# Side-chain replacements in a nanobody against a Fic family protein

The target is a Fic family protein from Fusobacteriales.

Target sequence: MSVWGGTDWKPEIPDKEKVNDSLNKILESENSATEKAINLMLYLMRSQLFYDGNKRTSMMAANQVMIQNGAGIISVPIKYQEEFLELLVKFYETNNMDEIKELIYNHCIDGINFKRE

Starting nanobody, numbered sequentially: EVQLVESGGGLVRAGGSLRLSCAASLRLPPSSAYLMGWFRQDPGKEREFVAAITRSGRYTSYPDSVKGRFTISKDNARNAVYLQMNNLKPEDTAVYYCAVGVLGTINGDFYYYWGQGTQVTVSS

Predicted complex (target, then binder):
């Protein structure tokens, strides 16, 4: 079962115990469901940098958490997709989540019946 | 819709330099979001990420194995991407691929398009 890539070529398997420990720390933290989902997505995206399908798998995992908790869905609107990719590369390089999280919180949570003001 | 042609590979001594070029033809929908980058691959191994650059050119990213030695850049007017490789080591020997990663608009999928590759060989 390949959680980390979508190609016929499998990468060397990452340290599964270390990855599982990190995932458990994220999910067991005292953060909101939305914060946990965003942390999960960004952790998975960074650990699988530029593998085929890794963005989709990471976003699906995050959205499973969101939906199970009634928090909406993480989805990047077309008008923010270029900025999302800008901040994603910056996050990959710096390992700093602040700016990409701000974009996600402000513009990338959908399915909640609130109008933006 | 996406065509990528790499050039600039070759044989170089350890400690030397090479500059790879990628001519890109990107016929994508006008609102498409994408990244450009370089990957490399030894026979029988997985492709390894080498460098990424945003469409604007504002942000770049590299793995630790090449950071400080390799620089990705782009020429927006010519739609070209470059990889300057300095202080080359035998372990940098690989086929280097230009890549474009496009963010899908329907379900957030991220699709890669690949060039044919150019061989870089670093002799001891």
């Amino acid at each position: 079962m390949s959680v980390w890539g979508g190609t016929d070529w499998k990468p060397e398997i990452p340290d599964k115990e270390k990855v599982n420990d990190s995932l458990n720390k994220i999910l067991e933290s005292e953060n909101s469901a939305t914060e946990k989902a965003i942390n999960l997505m960004l952790y998975l995206m960074r650990s699988q940098l530029f593998y085929d399908g890794n963005k989709r798998t990471s976003m699906m995992a995050a959205n499973q958490v969101m939906i199970q908790n009634g928090a909406g869905i993480i989805s990047v609107p077309i008008k923010y997709q270029e900025e999302f990719l800008e901040l994603l590369v910056k996050f990959y390089e710096t390992n700093n989540m602040d700016e990409i999280k701000e974009l996600i919180y402000n513009h990338c949570i959908d399915g909640i019946n609130f109008k933006r003001e | 819709e996406v065509q990528l042609v790499e050039s600039g590979g070759g044989l170089v001594r350890a400690g030397g330099s090479l500059r790879l070029s990628c001519a890109a033809s990107l016929r994508l929908p006008p609102s498409s979001a994408y990244l450009m980058g370089w990957f490399r691959q030894d026979p029988g191994k997985e492709r390894e990420f080498v460098a990424a650059i945003t469409r604007s050119g504002r942000y770049t990213s590299y793995p630790d194995s090449v950071k400080g030695r390799f620089t990705i850049s782009k020429d927006n007017a010519r739609n070209a991407v470059y990889l300057q490789m300095n202080n080359l080591k035998p372990e940098d020997t690989a086929v280097y691929y230009c890549a474009v990663g496009v963010l899908g608009t329907i379900n957030g999928d991220f699709y890669y398009y690949w060039g044919q590759g150019t061989q870089v060989t670093v002799s001891s």

Every structure and every change in binding described here comes from computation, not measurement.

## p.Leu103Gly

Is the predicted effect of p.Leu103Gly on affinity positive, negative, or null?

Prediction: Strongly negative. The binder's Leu103, in CDR3, rests against Gln81 and Leu85 on a target helix. Glycine removes that side chain and loosens the backbone, and the mutant has no reliable pose. The starting sequence remains the working design.

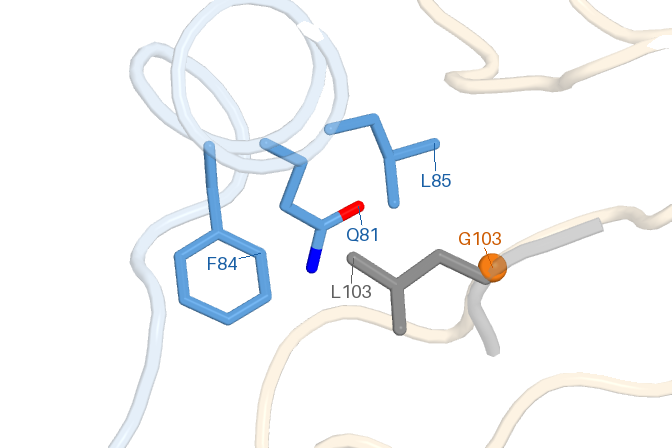
p.Leu103Gly overlaid on the earlier pose near Gln81, Phe84 and Leu85, with the old side chain gray, the new residue orange and target residues blue. The close-ups each come from a single predicted structure, whose polar contacts are dashed; the description keeps to bonds found in a majority of the models.

## p.Ser32Ala+p.Leu35Gly+p.Thr54Glu

Does this mutant bind better or worse than the working design in the model?

Prediction: Far worse. In CDR1, Ser32 only grazes target Glu82, while Leu35 meets Phe50, Leu85 and Val89. In CDR2, Thr54 hydrogen-bonds to Glu86 and touches Val89. The mutant cannot be placed with confidence. Lost hydrophobic packing and repulsion between glutamates are both plausible causes.

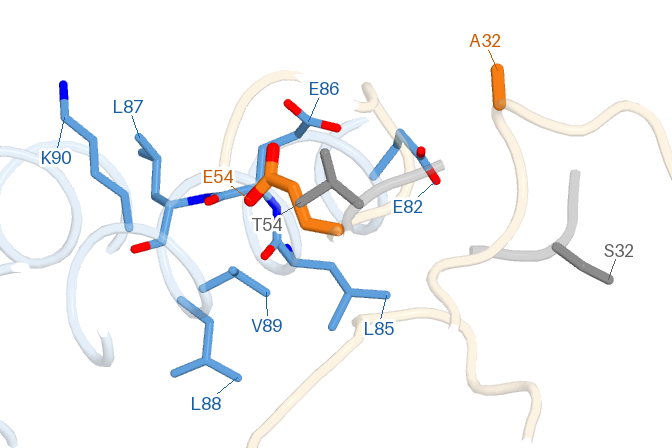
p.Thr54Glu and p.Ser32Ala overlaid on the earlier pose near target Glu82, Glu86 and Val89.

## p.Ser56Arg

With p.Ser56Arg, is predicted binding increased, decreased, or unchanged?

Prediction: Essentially unchanged. CDR2's Ser56 hydrogen-bonds to target Glu86. Arginine instead forms a salt bridge with Glu82, as does the binder's neighbouring Arg55. However, Thr54 loses its bond to Glu86, and Leu35 and Tyr112 leave target Phe50. Gains and losses appear to cancel, and Ser56 stays.

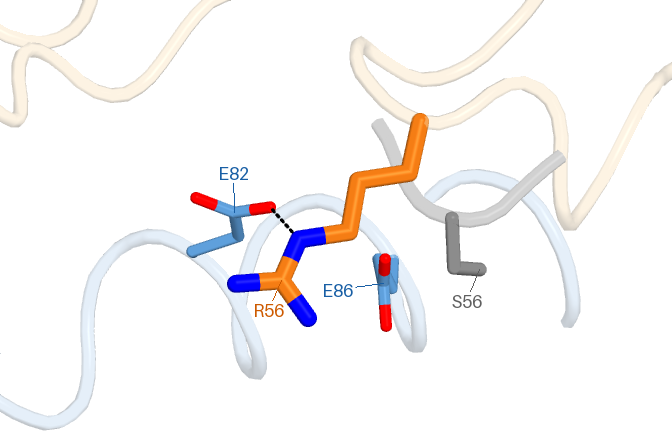
p.Ser56Arg beside target Glu82 and Glu86.

## p.Arg55Lys

Any predicted binding penalty from p.Arg55Lys?

Prediction: None, and no real bonus. Arg55 in CDR2 lies against target Glu82. Lysine keeps that contact and adds a salt bridge, which may be worth little because water competes for surface charges. The working design keeps arginine.

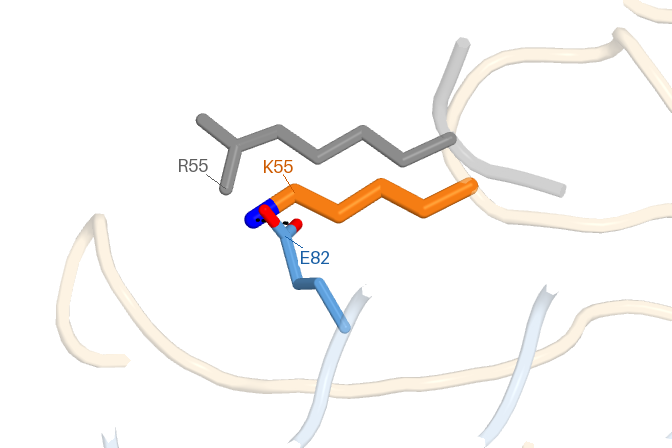
p.Arg55Lys beside target Glu82.

## p.Thr54Ile

Is the modelled effect of p.Thr54Ile on affinity positive, negative, or null?

Prediction: Negative. Isoleucine is branched like threonine, but is larger and lacks the hydroxyl that bonds to target Glu86. No dependable pose emerges, suggesting that this spot needs a small polar group despite the nearby Val89. Thr54 stays.

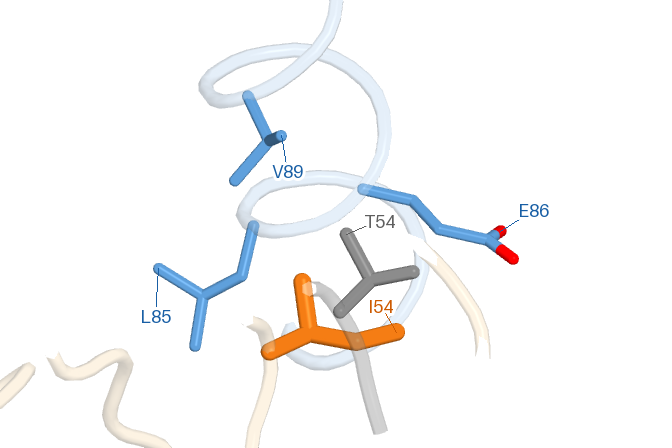
p.Thr54Ile near target Leu85, Glu86 and Val89.

## p.Leu103Met

If you ordered p.Leu103Met, should you expect better or worse binding than from the working design?

Prediction: Better. Methionine keeps leucine's contacts with target Gln81 and Leu85 and also reaches Val76 and Phe84. Its flexible, unbranched chain probably fills this hydrophobic patch more fully, outweighing lost packing between binder Ala33 and Leu85 and between binder Asp109 and Arg56. This mutant becomes the working design.

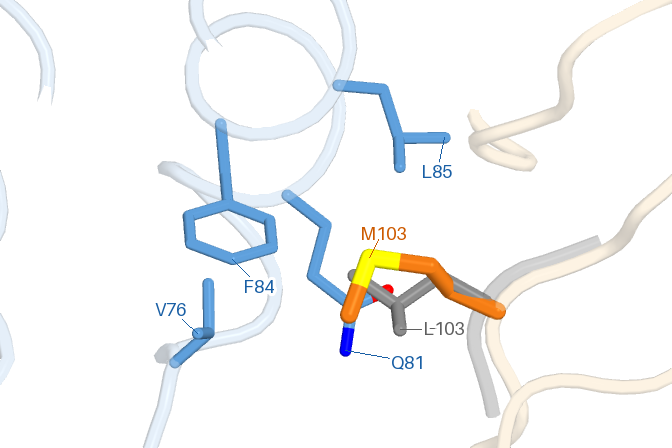
p.Leu103Met among target Val76, Gln81, Phe84 and Leu85.

## p.Gly108Phe

Does p.Gly108Phe leave computed binding increased, decreased, or unchanged?

Prediction: Greatly decreased. Gly108 in CDR3 makes a backbone-to-backbone hydrogen bond with target Arg56. With phenylalanine, the model finds no convincing arrangement. So close an approach may leave no room for a ring, or may need a backbone shape that favors glycine.

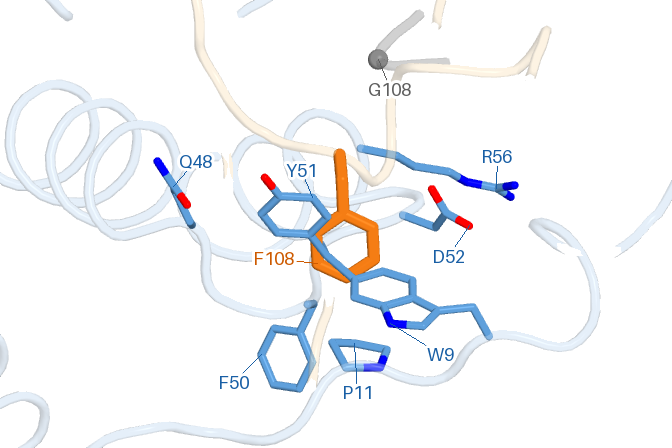
p.Gly108Phe overlaid on the earlier pose near target Phe50, Tyr51, Asp52 and Arg56.

## p.Tyr34Arg+p.Thr54His+p.Tyr112Asp

Does this combination carry a predicted binding penalty?

Prediction: Yes, a heavy one. Tyr34 in CDR1 only brushes target Leu85, and Tyr112 in CDR3 skims Tyr51, Asp52 and Lys55. Thr54 supplies the hydrogen bond to Glu86. The mutant's pose is uncertain. Histidine may crowd position 54, but changing either tyrosine for a charged residue could also matter.

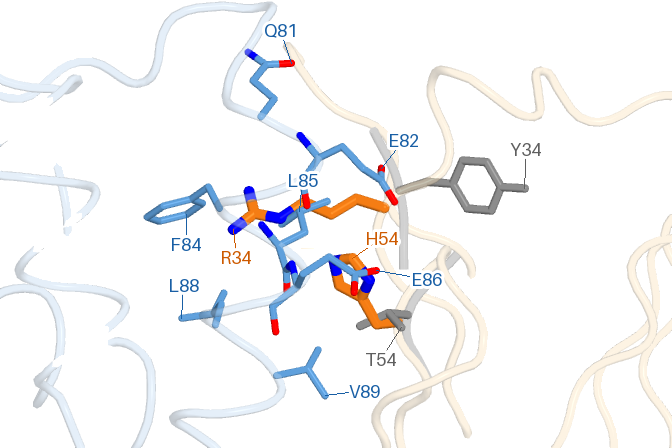
p.Thr54His and p.Tyr34Arg overlaid on the earlier pose near target Leu85, Glu86 and Val89.

## p.Ser56Arg in the Met103 background

With Met103 present, is the predicted effect of p.Ser56Arg positive, negative, or null?

Prediction: Roughly null. Arginine trades serine's hydrogen bond to target Glu86 for salt bridges with Glu82 and Glu86, while the binder's Thr54 again loses its bond to Glu86. The new charge seems only to substitute for existing interactions, and Ser56 stays.

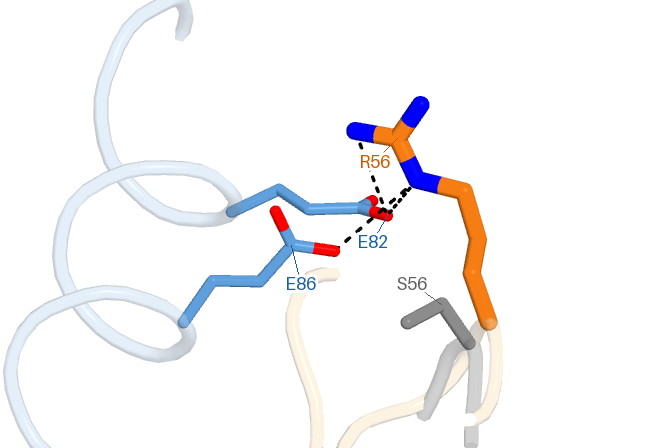
p.Ser56Arg with target Glu82 and Glu86.

## p.Phe110Ala

Is p.Phe110Ala expected to bind better or worse than the working design?

Prediction: Much worse. Phe110 in CDR3 presses against target Lys55 and Leu85. Alanine leaves only a methyl group, and the complex no longer takes a well-defined form. The ring probably covers Leu85 and the hydrocarbon stem of Lys55, and may also brace its own loop.

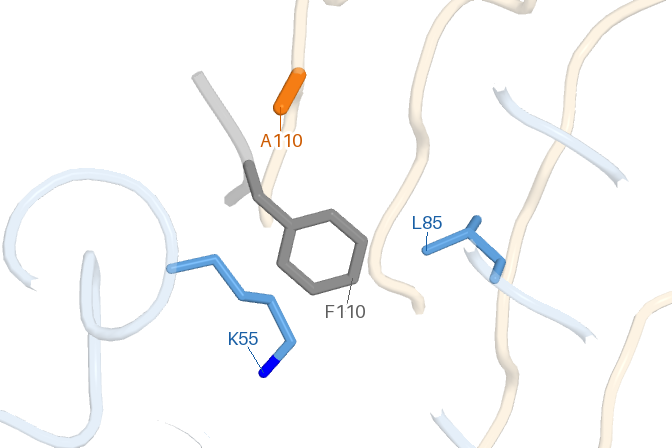
p.Phe110Ala overlaid on the earlier pose near target Lys55 and Leu85.

## p.Leu35Ile+p.Thr54Ser+p.Gly101Asp

For this mutant, is modelled binding increased, decreased, or unchanged?

Prediction: Greatly increased. Ile35 retains leucine's contacts with target Leu85 and Val89, and Ser54 retains threonine's hydrogen bond to Glu86 and contact with Val89. In CDR3, Gly101 has no lasting target contact, whereas Asp101 lies against Lys55 and forms a salt bridge with it.

Elsewhere, the backbones of binder Arg55 and Ser56 gain hydrogen bonds to Glu86, and Ala33 regains Leu85 while Phe110 leaves it. The smaller serine may let CDR2 settle around Glu86, and the new charge pair may anchor CDR3, but no single replacement can be credited. All three enter the working design.

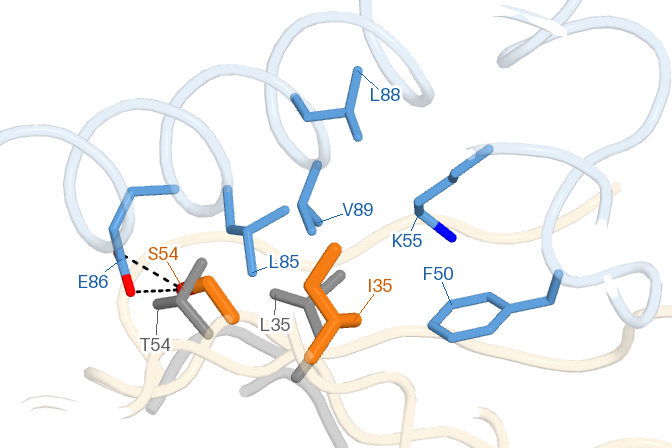
p.Leu35Ile and p.Thr54Ser near target Leu85, Glu86 and Val89.

## p.Ser54Thr+p.Tyr59Gly+p.Asp101Ala

Any computed binding penalty from these replacements?

Prediction: Yes, a large one. Thr54 still bonds to target Glu86, but the pose shifts and the backbones of binder residues 55 and 56 lose that glutamate. CDR2's Tyr59 covers Glu86, Val89 and Lys90, whereas glycine hardly reaches Glu86 and Val89. Ala101 touches Phe50 but gives up the Lys55 salt bridge. Renewed packing by binder Asp109 and Phe110 apparently cannot compensate, and the working design stands.

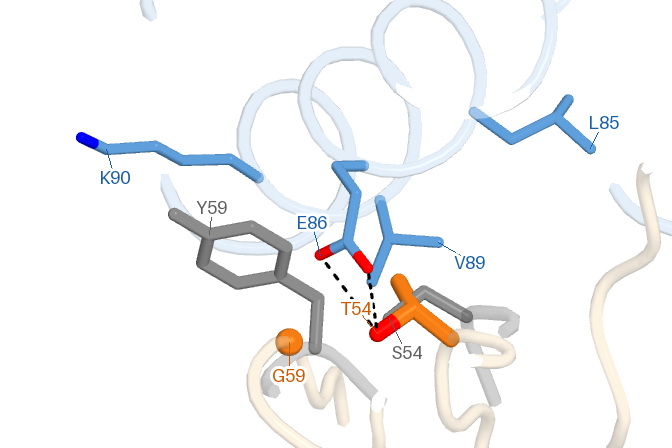
p.Ser54Thr and p.Tyr59Gly near target Glu86, Val89 and Lys90.

## p.Ser54Thr+p.Asp101Ala+p.Met103Leu

Is this mutant's predicted effect on affinity positive, negative, or null?

Prediction: Strongly negative. Leu103 holds target Gln81 and Leu85 but lets go of Val76 and Phe84, and Ala101 loses Lys55 without finding a steady partner. Thr54 keeps its bond to Glu86, yet the pose shifts and the CDR2 backbone bonds to Glu86 vanish again. This mutant and the previous one share p.Ser54Thr+p.Asp101Ala, which points to that pair without separating its members. The working design is retained.

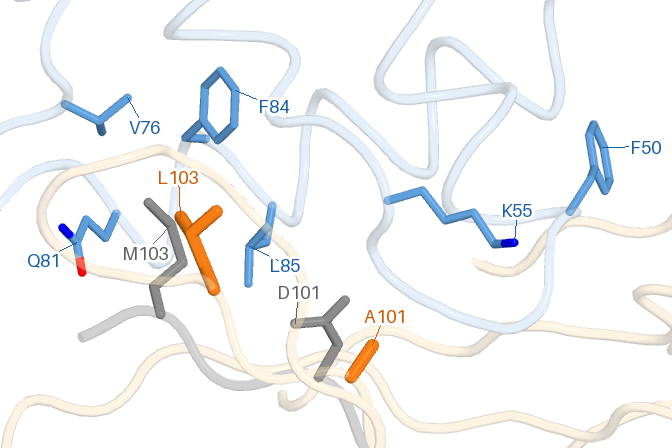
p.Met103Leu and p.Asp101Ala near target Lys55, Val76, Phe84 and Leu85.

## p.Ser54His+p.Asn107Leu+p.Phe110Glu

Would you expect this mutant to bind better or worse than the working design?

Prediction: Far worse. Ser54 bonds to target Glu86, and CDR3's Asn107 hydrogen-bonds to Ser75 and the backbone of Ile74. Phe110 now lies against Lys55, Arg56 and Met59. The mutant yields no trustworthy pose. Histidine adds bulk, leucine cannot make asparagine's side-chain bonds, and glutamate may be a poor substitute for a ring even beside positive charges. Any of these could be responsible.

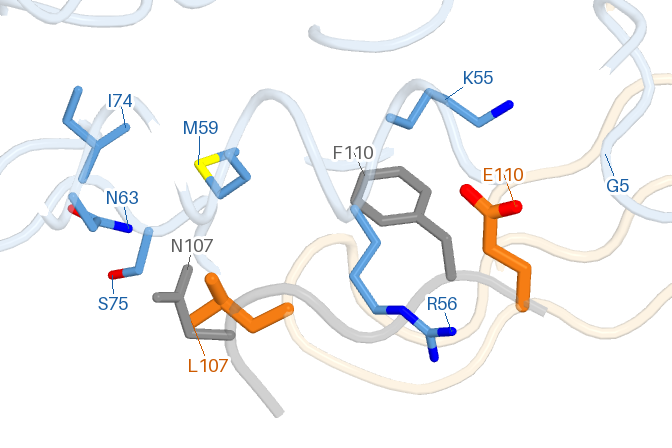
p.Asn107Leu and p.Phe110Glu near target Lys55, Arg56, Met59, Ile74 and Ser75.

## p.Ser56Ile+p.Tyr59Phe+p.Phe110Val

Is predicted binding increased, decreased, or unchanged here?

Prediction: Sharply decreased. Ser56 bonds to target Glu86 through both side chain and backbone, and isoleucine has no hydroxyl to offer. Phe59 keeps the ring that tyrosine lays over Glu86, Val89 and Lys90, while Val110 has less surface than phenylalanine for Lys55, Arg56 and Met59. The binder's placement becomes unclear. Given the earlier p.Phe110Ala, the lost ring is a likely contributor.

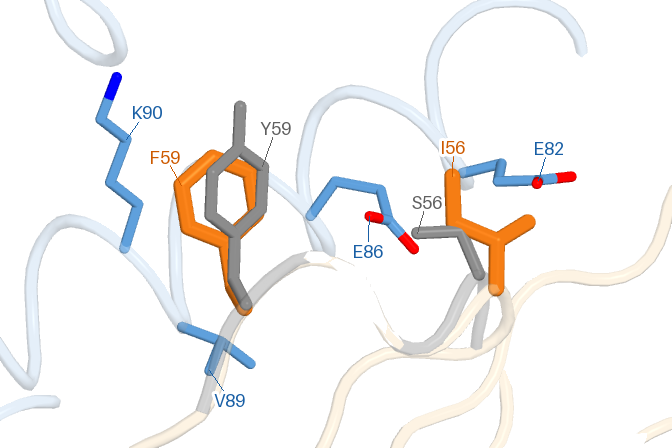
p.Tyr59Phe and p.Ser56Ile overlaid on the earlier pose near target Glu82, Glu86, Val89 and Lys90.

## p.Tyr34Gln

Does p.Tyr34Gln bring a predicted binding penalty?

Prediction: Yes, a severe one. Tyr34 makes only glancing contact with target Leu85, yet glutamine leaves the complex without a credible pose. Target contacts do not explain this; the ring may support the binder's own loops.

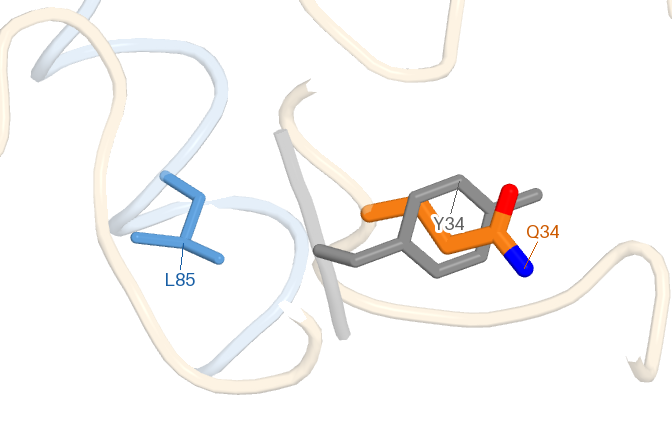
p.Tyr34Gln overlaid on the earlier pose near target Leu85.

## p.Ser31Tyr+p.Asp101Asn+p.Phe110Trp

Is the computed effect of this combination on affinity positive, negative, or null?

Prediction: Strongly negative. Ser31 in CDR1 scarcely meets target Ile78, and tyrosine adds considerable bulk there. Asn101 lacks the charge that pairs Asp101 with Lys55, and Trp110 enlarges the ring that sits against Lys55, Arg56 and Met59. The model settles on no firm pose, so crowding and lost charge cannot be told apart. The working design is unchanged.

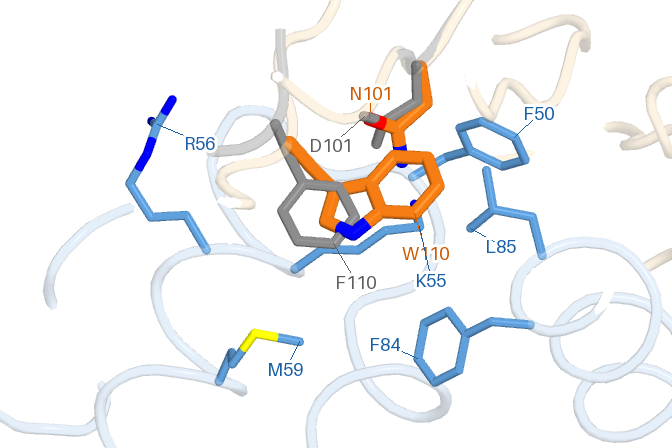
p.Phe110Trp and p.Asp101Asn overlaid on the earlier pose near target Lys55, Arg56 and Met59.

## The resulting design

The best design overall carries p.Leu35Ile+p.Thr54Ser+p.Gly101Asp+p.Leu103Met. It is predicted to bind far better than the starting nanobody, with a confidently modelled interface.

Final sequence: EVQLVESGGGLVRAGGSLRLSCAASLRLPPSSAYIMGWFRQDPGKEREFVAAISRSGRYTSYPDSVKGRFTISKDNARNAVYLQMNNLKPEDTAVYYCAVDVMGTINGDFYYYWGQGTQVTVSS

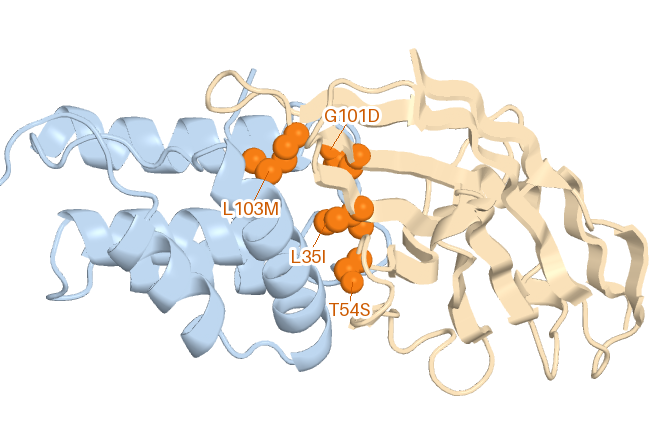
The whole final complex, with the target pale blue, the binder pale orange and side chains that differ from the start as orange spheres.

## What this target wants from a binder

The predictions favor hydrophobic cover along the target helix bearing Phe84, Leu85 and Val89. Methionine at binder position 103, reaching Val76 and Phe84, is the only replacement that helps when tested alone. Ile35 and Tyr59 cover Val89, although neither is tested singly.

At target Glu86, they favor small hydrogen-bonding residues, with Ser54, Ser56 and the CDR2 backbone gathered around the carboxylate. Extra salt bridges from positions 55 or 56 bring no clear gain.

Around target Lys55, Arg56 and Met59, they favor Phe110 and Gly108, together with Asp101, whose benefit appears only in combination. The modelled interface also includes binder Asn107 against Ile74 and Ser75, Phe49 and Tyr112 against Phe50, and Ser61, Tyr62 and Lys67 against Glu93.

The predictions argue against residues larger than threonine at 54, glycine at 103, bulk at 108 and shrinking the side chain at 110. They also favor keeping Tyr34, however little of the target it touches.